# A minibinder for a GpE family phage tail protein

The site on this betaproteobacterial GpE family phage tail protein posed a mixed chemical problem. Its largely helical surface set alanines, prolines and larger aliphatic residues among charged and amide side chains, so a binder had to cover nonpolar patches while accommodating polar groups.

Target sequence: MRHIHIRQPRAGDLLGVSIKDLLDIEMGALIQVLPKITTPRIRRSEAEQAPPAALIALGARVANLLIDGLQDAQRTMSDDSLRLPPAVEEAMADIATVFHWPMADLRALTIPELLTWHARARARACPDEQD

Starting binder, 89 residues: MTNKEKLEVLREALDLLIEVAEEMSPEDGELLEELKEKVAKIDDADEAKEAVEEFAEENGSDPALPAYLLLKKVVLAYEAEVEWRERRR

Here is the predicted structure of the unmutated complex.
């Protein structure tokens, strides 16, 4: 646990997982994600049996990575109103609708990339949205 | 669990989350270190837990994984660990 590396999640790592639940450090969401992004790998069964304080600390690290990604996107877009979506699928669907990217490309996006392209897709769908 | 054992669990949870906060920023780590020093003076686990909760209320900030969120997770980690250890012992 103290020697666990957690990499930046990509959109594919978060498919089927509530981002809100990850930010709230919900154990179910965390147990789904940890096997995909930890080195050495934390298996689902290991996470289910781990001491809760250690697991919550890992969950805080995951939530921090998501927030860092949001902050990076806000800086890139000069838009502090950007927010993490409830799930990556919502952003991916919007990007695919506007740019027609294949799912493989969308799954590979980092969280800040997902957020910036989501914002760009929304801008193109509503180019003069002052109306 | 004894009062002493509960205090040790609370302090361990705080140490774990300080490590996380220092990965975020020095400012968040410093805030949790300040709390750690306050908690170190408290000999009753229930009072220590309440001090953490009060500290979190006094130092709340922007909700995007701020020090306030990490402070609230200290109490959650403490309560979950106490329950987990009591079930296994």
């Amino acid at each position: 646990m103290r020697h666990i590396h957690i990499r930046q999640p990509r959109a594919g790592d978060l498919l089927g997982v509530s981002i809100k639940d990850l930010l709230d450090i919900e154990m179910g969401a965390l147990i789904q994600v940890l096997p995909k992004i930890t080195t050495p790998r934390i298996r689902r069964s290991e996470a289910e049996q781990a001491p809760p304080a250690a697991l919550i600390a890992l969950g805080a690290r995951v939530a921090n990575l998501l927030i860092d990604g949001l902050q990076d996107a806000q800086r890139t877009m000069s838009d502090d109103s950007l927010r993490l979506p409830p799930a990556v699928e919502e952003a991916m669907a919007d990007i695919a609708t506007v740019f027609h990217w294949p799912m493989a490309d969308l799954r590979a996006l980092t969280i800040p990339e997902l957020l910036t392209w989501h914002a760009r897709a929304r801008a193109r769908a509503c180019p003069d949205e002052q109306d | 669990m004894t009062n002493k054992e509960k205090l040790e669990v609370l302090r361990e949870a705080l140490d774990l989350l300080i490590e996380v906060a220092e990965e975020m920023s020095p400012e968040d780590g410093e805030l949790l270190e300040e709390l750690k020093e306050k908690v170190a003076k408290i000999d009753d686990a229930d009072e220590a837990k309440e001090a953490v909760e009060e500290f979190a209320e006094e130092n709340g900030s922007d909700p995007a994984l701020p020090a306030y969120l990490l402070l609230k997770k200290v109490v959650l980690a403490y309560e979950a660990e106490v329950e987990w250890r009591e079930r296994r012992r």

All structures and outcomes here came from computed predictions, with no affinities measured. The starting binder met the target mainly through helices 1 and 4. Each variant was made from, and compared with, the best design so far, called the incumbent. Mutations always refer to the binder.

## 1. Glu23 to Pro

With Glu23 changed to Pro, the complex was predicted to form less readily. Glu23, in helix 1, had made a salt bridge with target Arg61, and the variant could not be placed reliably. Proline lacks both the charge and a backbone hydrogen-bond donor, so it may have cost the bridge and strained the helix.

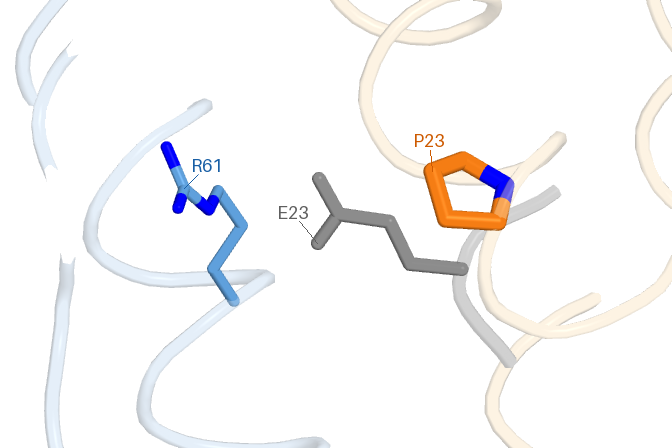
Glu23 to Pro by target Arg61, with the old side chain gray, the new one orange and target residues blue. Each close-up shows one of several predicted models, with close polar atoms joined by dashes; a bond that most other predictions lack is treated as absent in the text.

## 2. Val20 to Tyr

The Val20 to Tyr variant was expected to bind far more weakly than the incumbent. Valine had rested on target Ala57 and Arg61, whereas tyrosine gave no dependable binding geometry. The ring was probably too large for this stretch of helix 1.

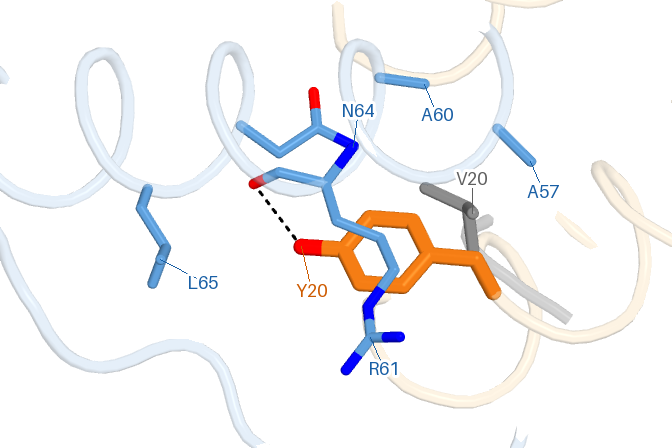
Val20 to Tyr with target Ala57, Ala60, Arg61, Asn64 and Leu65.

## 3. Ala64 to Val

Relative to the incumbent, Ala64 to Val seemed to disfavor complex formation in the prediction. This loop alanine had no consistent target contact, yet the variant's position became uncertain. The contacts did not explain why.

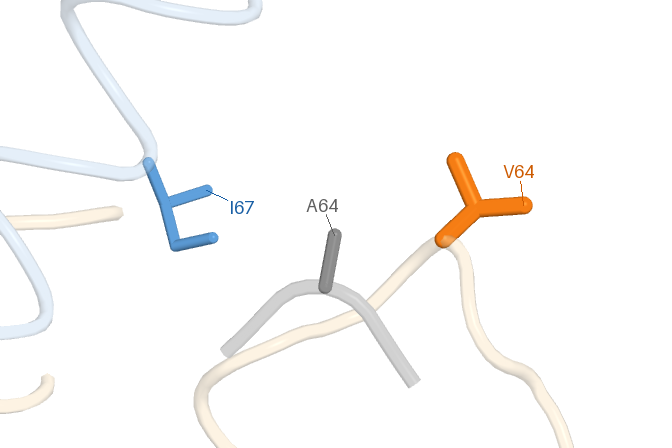
Ala64 to Val, laid onto the earlier design's pose, near target Ile67.

## 4. Met24 to Tyr and Leu70 to Phe

Met24 to Tyr with Leu70 to Phe likely favored complex formation, as modelled. Met24 had packed against target Asn64, and tyrosine extended this to Asp68. In helix 4, Leu70 had only grazed target Ala60, while phenylalanine lay against Ala60 and Asn64. The rings plausibly covered the target helix better, though neither could be credited separately. Both were carried forward.

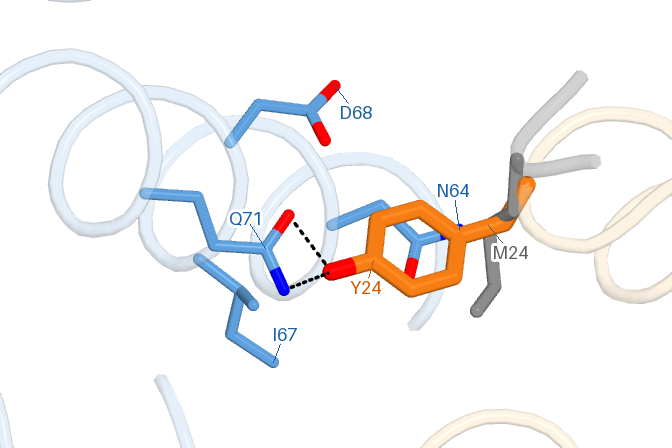
Met24 to Tyr with target Asn64, Ile67, Asp68 and Gln71.

## 5. Phe70 to Ala and Glu81 to His

I'd call Phe70 to Ala with Glu81 to His a heavy loser for predicted binding. Phe70 had covered target Ala60 and Asn64, and Glu81 had packed on target Ala53 and hydrogen-bonded to its backbone. No reliable arrangement remained. Losing the ring, the carboxylate or both could have been responsible.

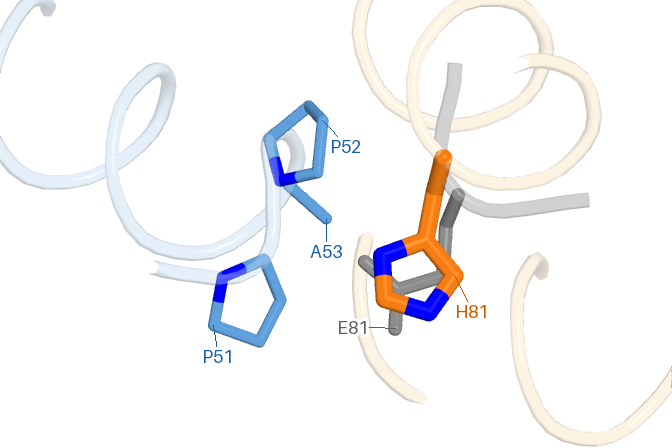
Glu81 to His with target Pro51, Pro52 and Ala53.

## 6. Ala77 to Phe and Trp84 to Phe

As long as it carried Ala77 to Phe and Trp84 to Phe, the binder was predicted to fall far behind the incumbent. Ala77 had sat against target Ala53 and Ile56, and Trp84 against target Pro51 and Pro52. The variant had no convincing placement, perhaps through crowding at 77 or reduced proline coverage at 84.

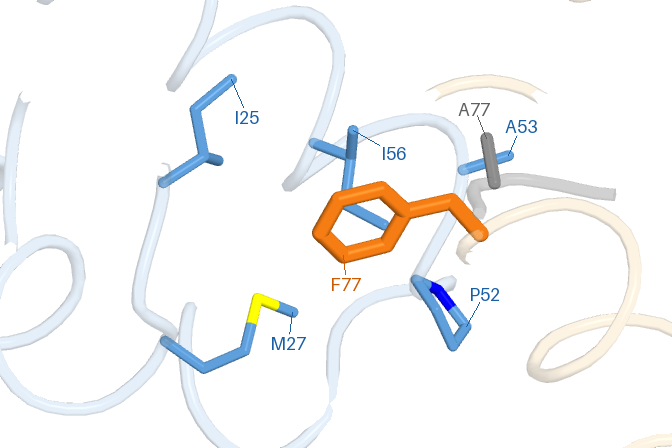
Ala77 to Phe, laid onto the earlier design's pose, with target Ile25, Met27, Pro52, Ala53 and Ile56.

## 7. Leu16 to His

With Leu16 changed to His, the complex was predicted to form much less readily. Leucine had only brushed target Ala53 and Ala57, yet histidine left the binding geometry unresolved. A polar ring may have suited those methyl groups poorly or disturbed the binder's own packing.

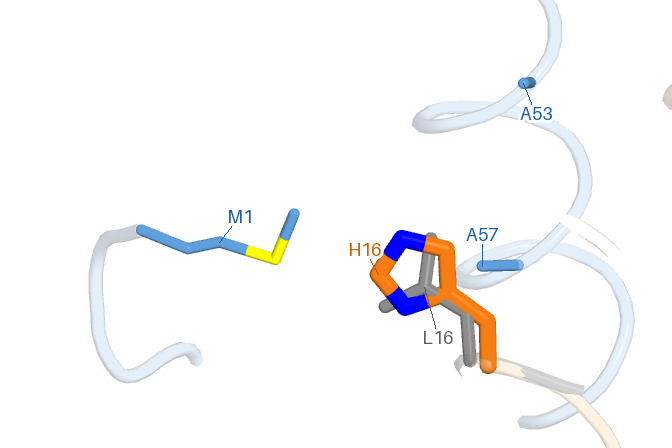
Leu16 to His with target Met1, Ala53 and Ala57.

## 8. Leu17 to Arg and Tyr24 to Leu

One would expect the variant combining Leu17 to Arg and Tyr24 to Leu to bind far more weakly. Leu17 had touched target Ala57, and Tyr24 target Asn64 and Asp68; afterwards no trustworthy complex emerged. A charge beside alanine and a shorter reach at 24 were both plausible causes.

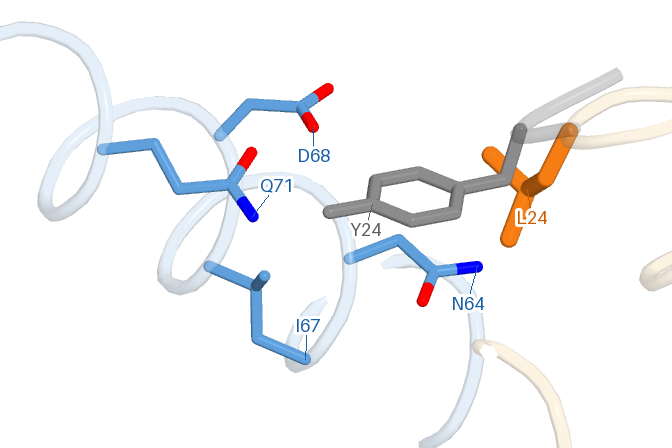
Tyr24 to Leu with target Asn64, Ile67, Asp68 and Gln71.

## 9. Lys73 to Tyr

Against the incumbent, Lys73 to Tyr appeared to favor the modelled complex. Lysine had packed on target Ile25. Tyrosine kept that contact, added target Ala60 and Ala63, and hydrogen-bonded to the backbone of target Leu23. Binder Leu76 also gained target Ile25, while Phe70 lost target Ala60. A nonpolar ring with a polar tip seemed well matched to this spot, and Tyr73 was retained.

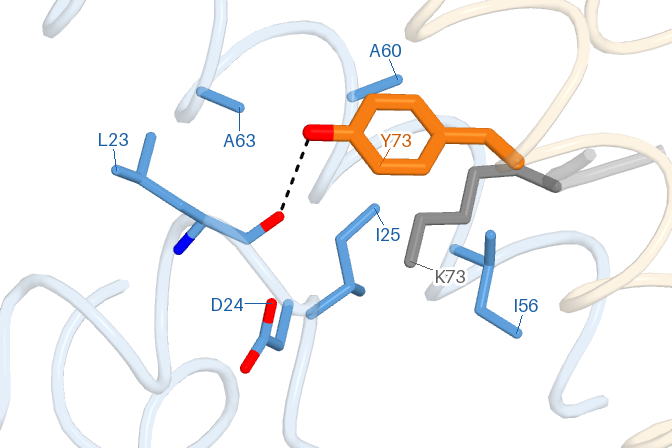
Lys73 to Tyr with target Leu23, Asp24, Ile25, Ile56, Ala60 and Ala63.

## 10. Leu76 to Phe

Leu76 to Phe likely disfavored complex formation, according to the prediction. Both side chains packed on target Ile25 and Ile56. Elsewhere, Leu16 picked up target Met1, but Val20 lost target Ala57 and Tyr73 lost target Ala63. The rigid ring may have nudged the binder out of its close fit.

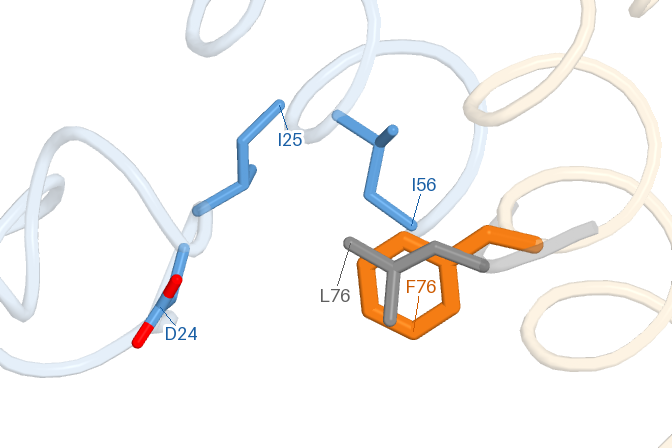
Leu76 to Phe with target Asp24, Ile25 and Ile56.

## 11. Glu81 to Tyr

I'd call Glu81 to Tyr a major setback for predicted binding. Tyrosine barely reached target Ala53 and lost glutamate's backbone hydrogen bond. Ala77 also came off target Ala53, and Leu76 off target Ile25. Together with the earlier histidine variant, this suggested that a ring could not stand in for the carboxylate.

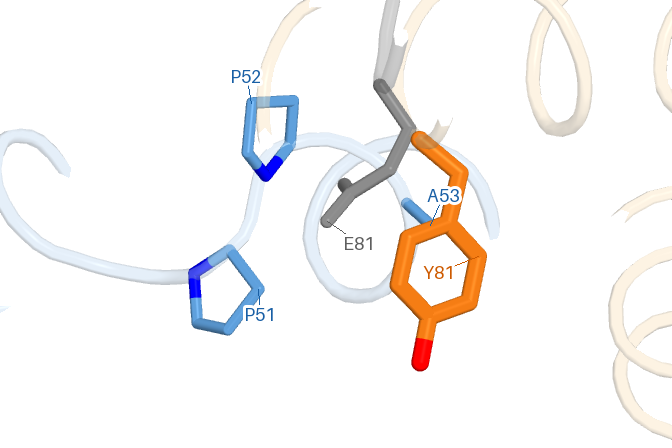
Glu81 to Tyr with target Pro51, Pro52 and Ala53.

## 12. Ala80 to Gln

With Ala80 to Gln included, the binder was expected to outbind the incumbent. Alanine had touched target Pro52, and glutamine reached Ile56 as well. Its methylene groups probably supplied extra packing while the amide could stay solvated. Gln80 was kept.

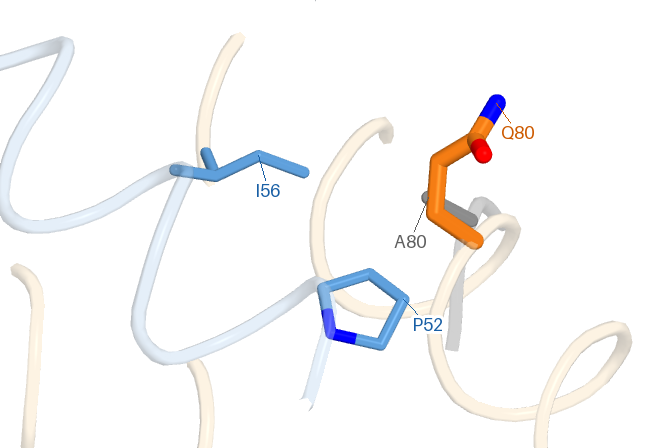
Ala80 to Gln with target Pro52 and Ile56.

## 13. Val20 to Thr

When Val20 became Thr, the complex was predicted to form far less readily. Valine had by now been packing on target Ala57, Ala60 and Arg61; threonine kept only Arg61, and Leu16 shifted from target Ala53 to Ala57. Since threonine nearly matches valine in shape, its hydroxyl was the likely problem. With the tyrosine result, this pointed to a position needing both compactness and nonpolarity.

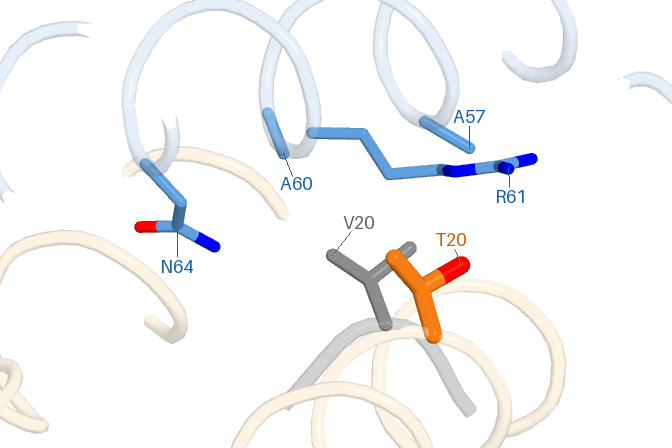
Val20 to Thr with target Ala57, Ala60, Arg61 and Asn64.

## 14. Glu23 to Val and Phe70 to Ile

The variant pairing Glu23 to Val with Phe70 to Ile was expected to bind much more weakly. It gave up the salt bridge to target Arg61 and the ring against target Asn64, and could not be positioned with confidence. Either loss might have mattered, as might the modest helix propensity of β-branched residues.

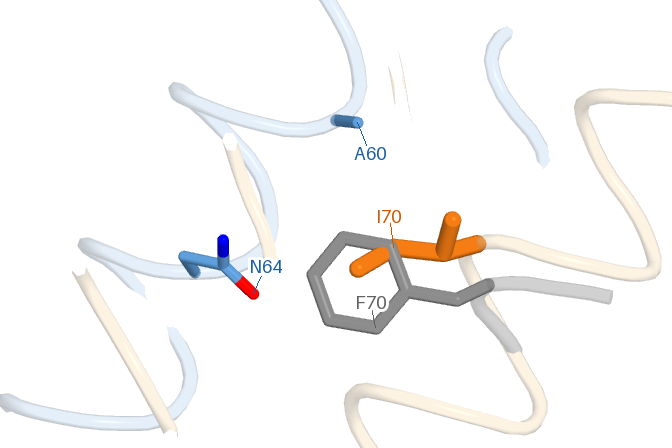
Phe70 to Ile, laid onto the earlier design's pose, with target Ala60 and Asn64.

## 15. Asp28 to Ala

Relative to the incumbent, Asp28 to Ala seemed to favor complex formation in the model. Neither residue, in helix 2, made lasting contact with the target. However, Tyr24 gained a hydrogen bond to target Gln71 and lost a contact it had been making with target Arg61. The benefit was presumably indirect, perhaps from a steadier helix. Ala28 was carried forward.

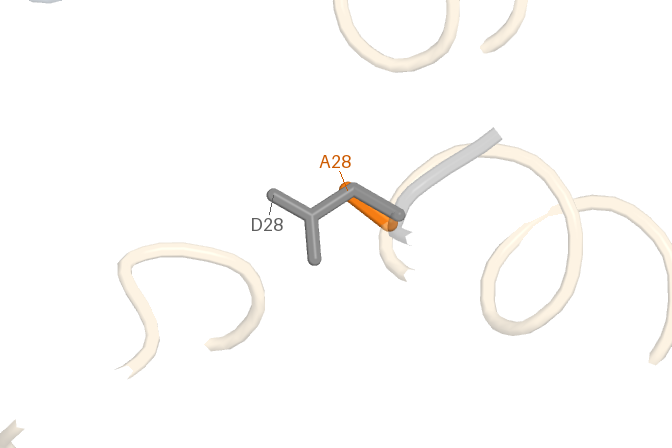
Asp28 to Ala, with no target residue close enough to be drawn.

## 16. Leu76 to Met

Leu76 to Met likely left predicted complex formation about the same. Leucine had been resting on target Ile56, and methionine rested on Ile25 instead. This looked like an even trade, with the flexible chain fitting more easily than phenylalanine had. Leu76 stayed.

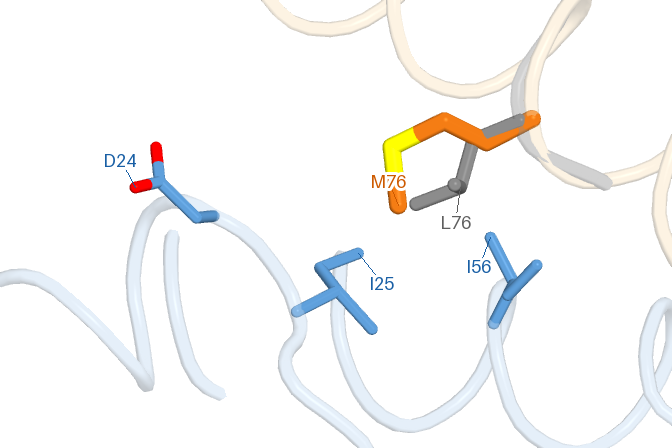
Leu76 to Met with target Asp24, Ile25 and Ile56.

## 17. Phe70 to Val and Leu76 to Val

I'd call Phe70 to Val with Leu76 to Val a severe loss for predicted binding. Packing on target Asn64 and Ile56, respectively, dwindled to glancing contact. Leu69 gained target Ile67, but Tyr24 lost its hydrogen bond to target Gln71. The valines appeared too short, though their effects could not be separated.

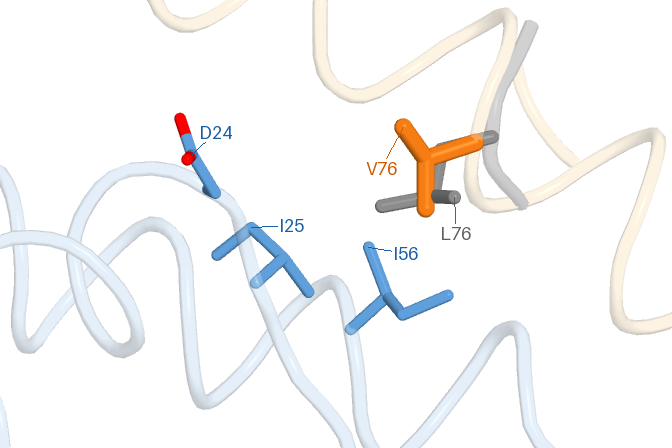
Leu76 to Val with target Asp24, Ile25 and Ile56.

## What this target wanted

The best design came from variant 15 and carried Tyr24, Ala28, Phe70, Tyr73 and Gln80. It was predicted to bind far better than the start, with a confidently modelled interface.

Final sequence: MTNKEKLEVLREALDLLIEVAEEYSPEAGELLEELKEKVAKIDDADEAKEAVEEFAEENGSDPALPAYLFLKYVVLAYEQEVEWRERRR

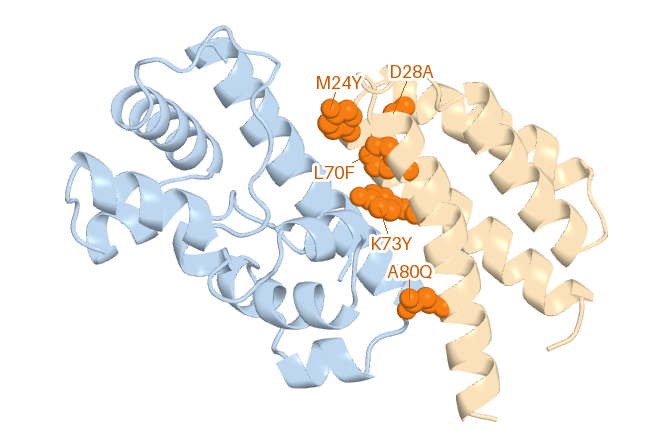
The final complex, with the target pale blue, the binder pale orange and side chains that differ from the start as orange spheres.

On helix 1, the predictions favored nonpolar Leu16 and compact Val20 against the target's alanines, Glu23 opposite target Arg61, and Tyr24 reaching target Asn64 and Gln71. Away from the interface, they preferred alanine to aspartate at 28.

On helix 4, they favored Tyr73 spanning target Ile25, Ala60 and Ala63 while bonding to the target backbone, leucine or methionine at 76, Gln80 over target Pro52 and Ile56, and Glu81 at the backbone of target Ala53. Phe70, small Ala77 and Trp84 against the target prolines also belonged to this face, though they were tested only in paired mutations. The untested Pro66 packed on target Ile67, and Lys72, also untested, formed a salt bridge with target Asp24.

The predictions argued against rings at 20, 76 and 81, histidine at 16, threonine at 20, proline at 23 and valine at 64. Every pair that shrank Phe70 also fared badly. Overall, they favored close nonpolar packing on the target's alanines, with longer side chains where there was additional surface or a polar partner to reach.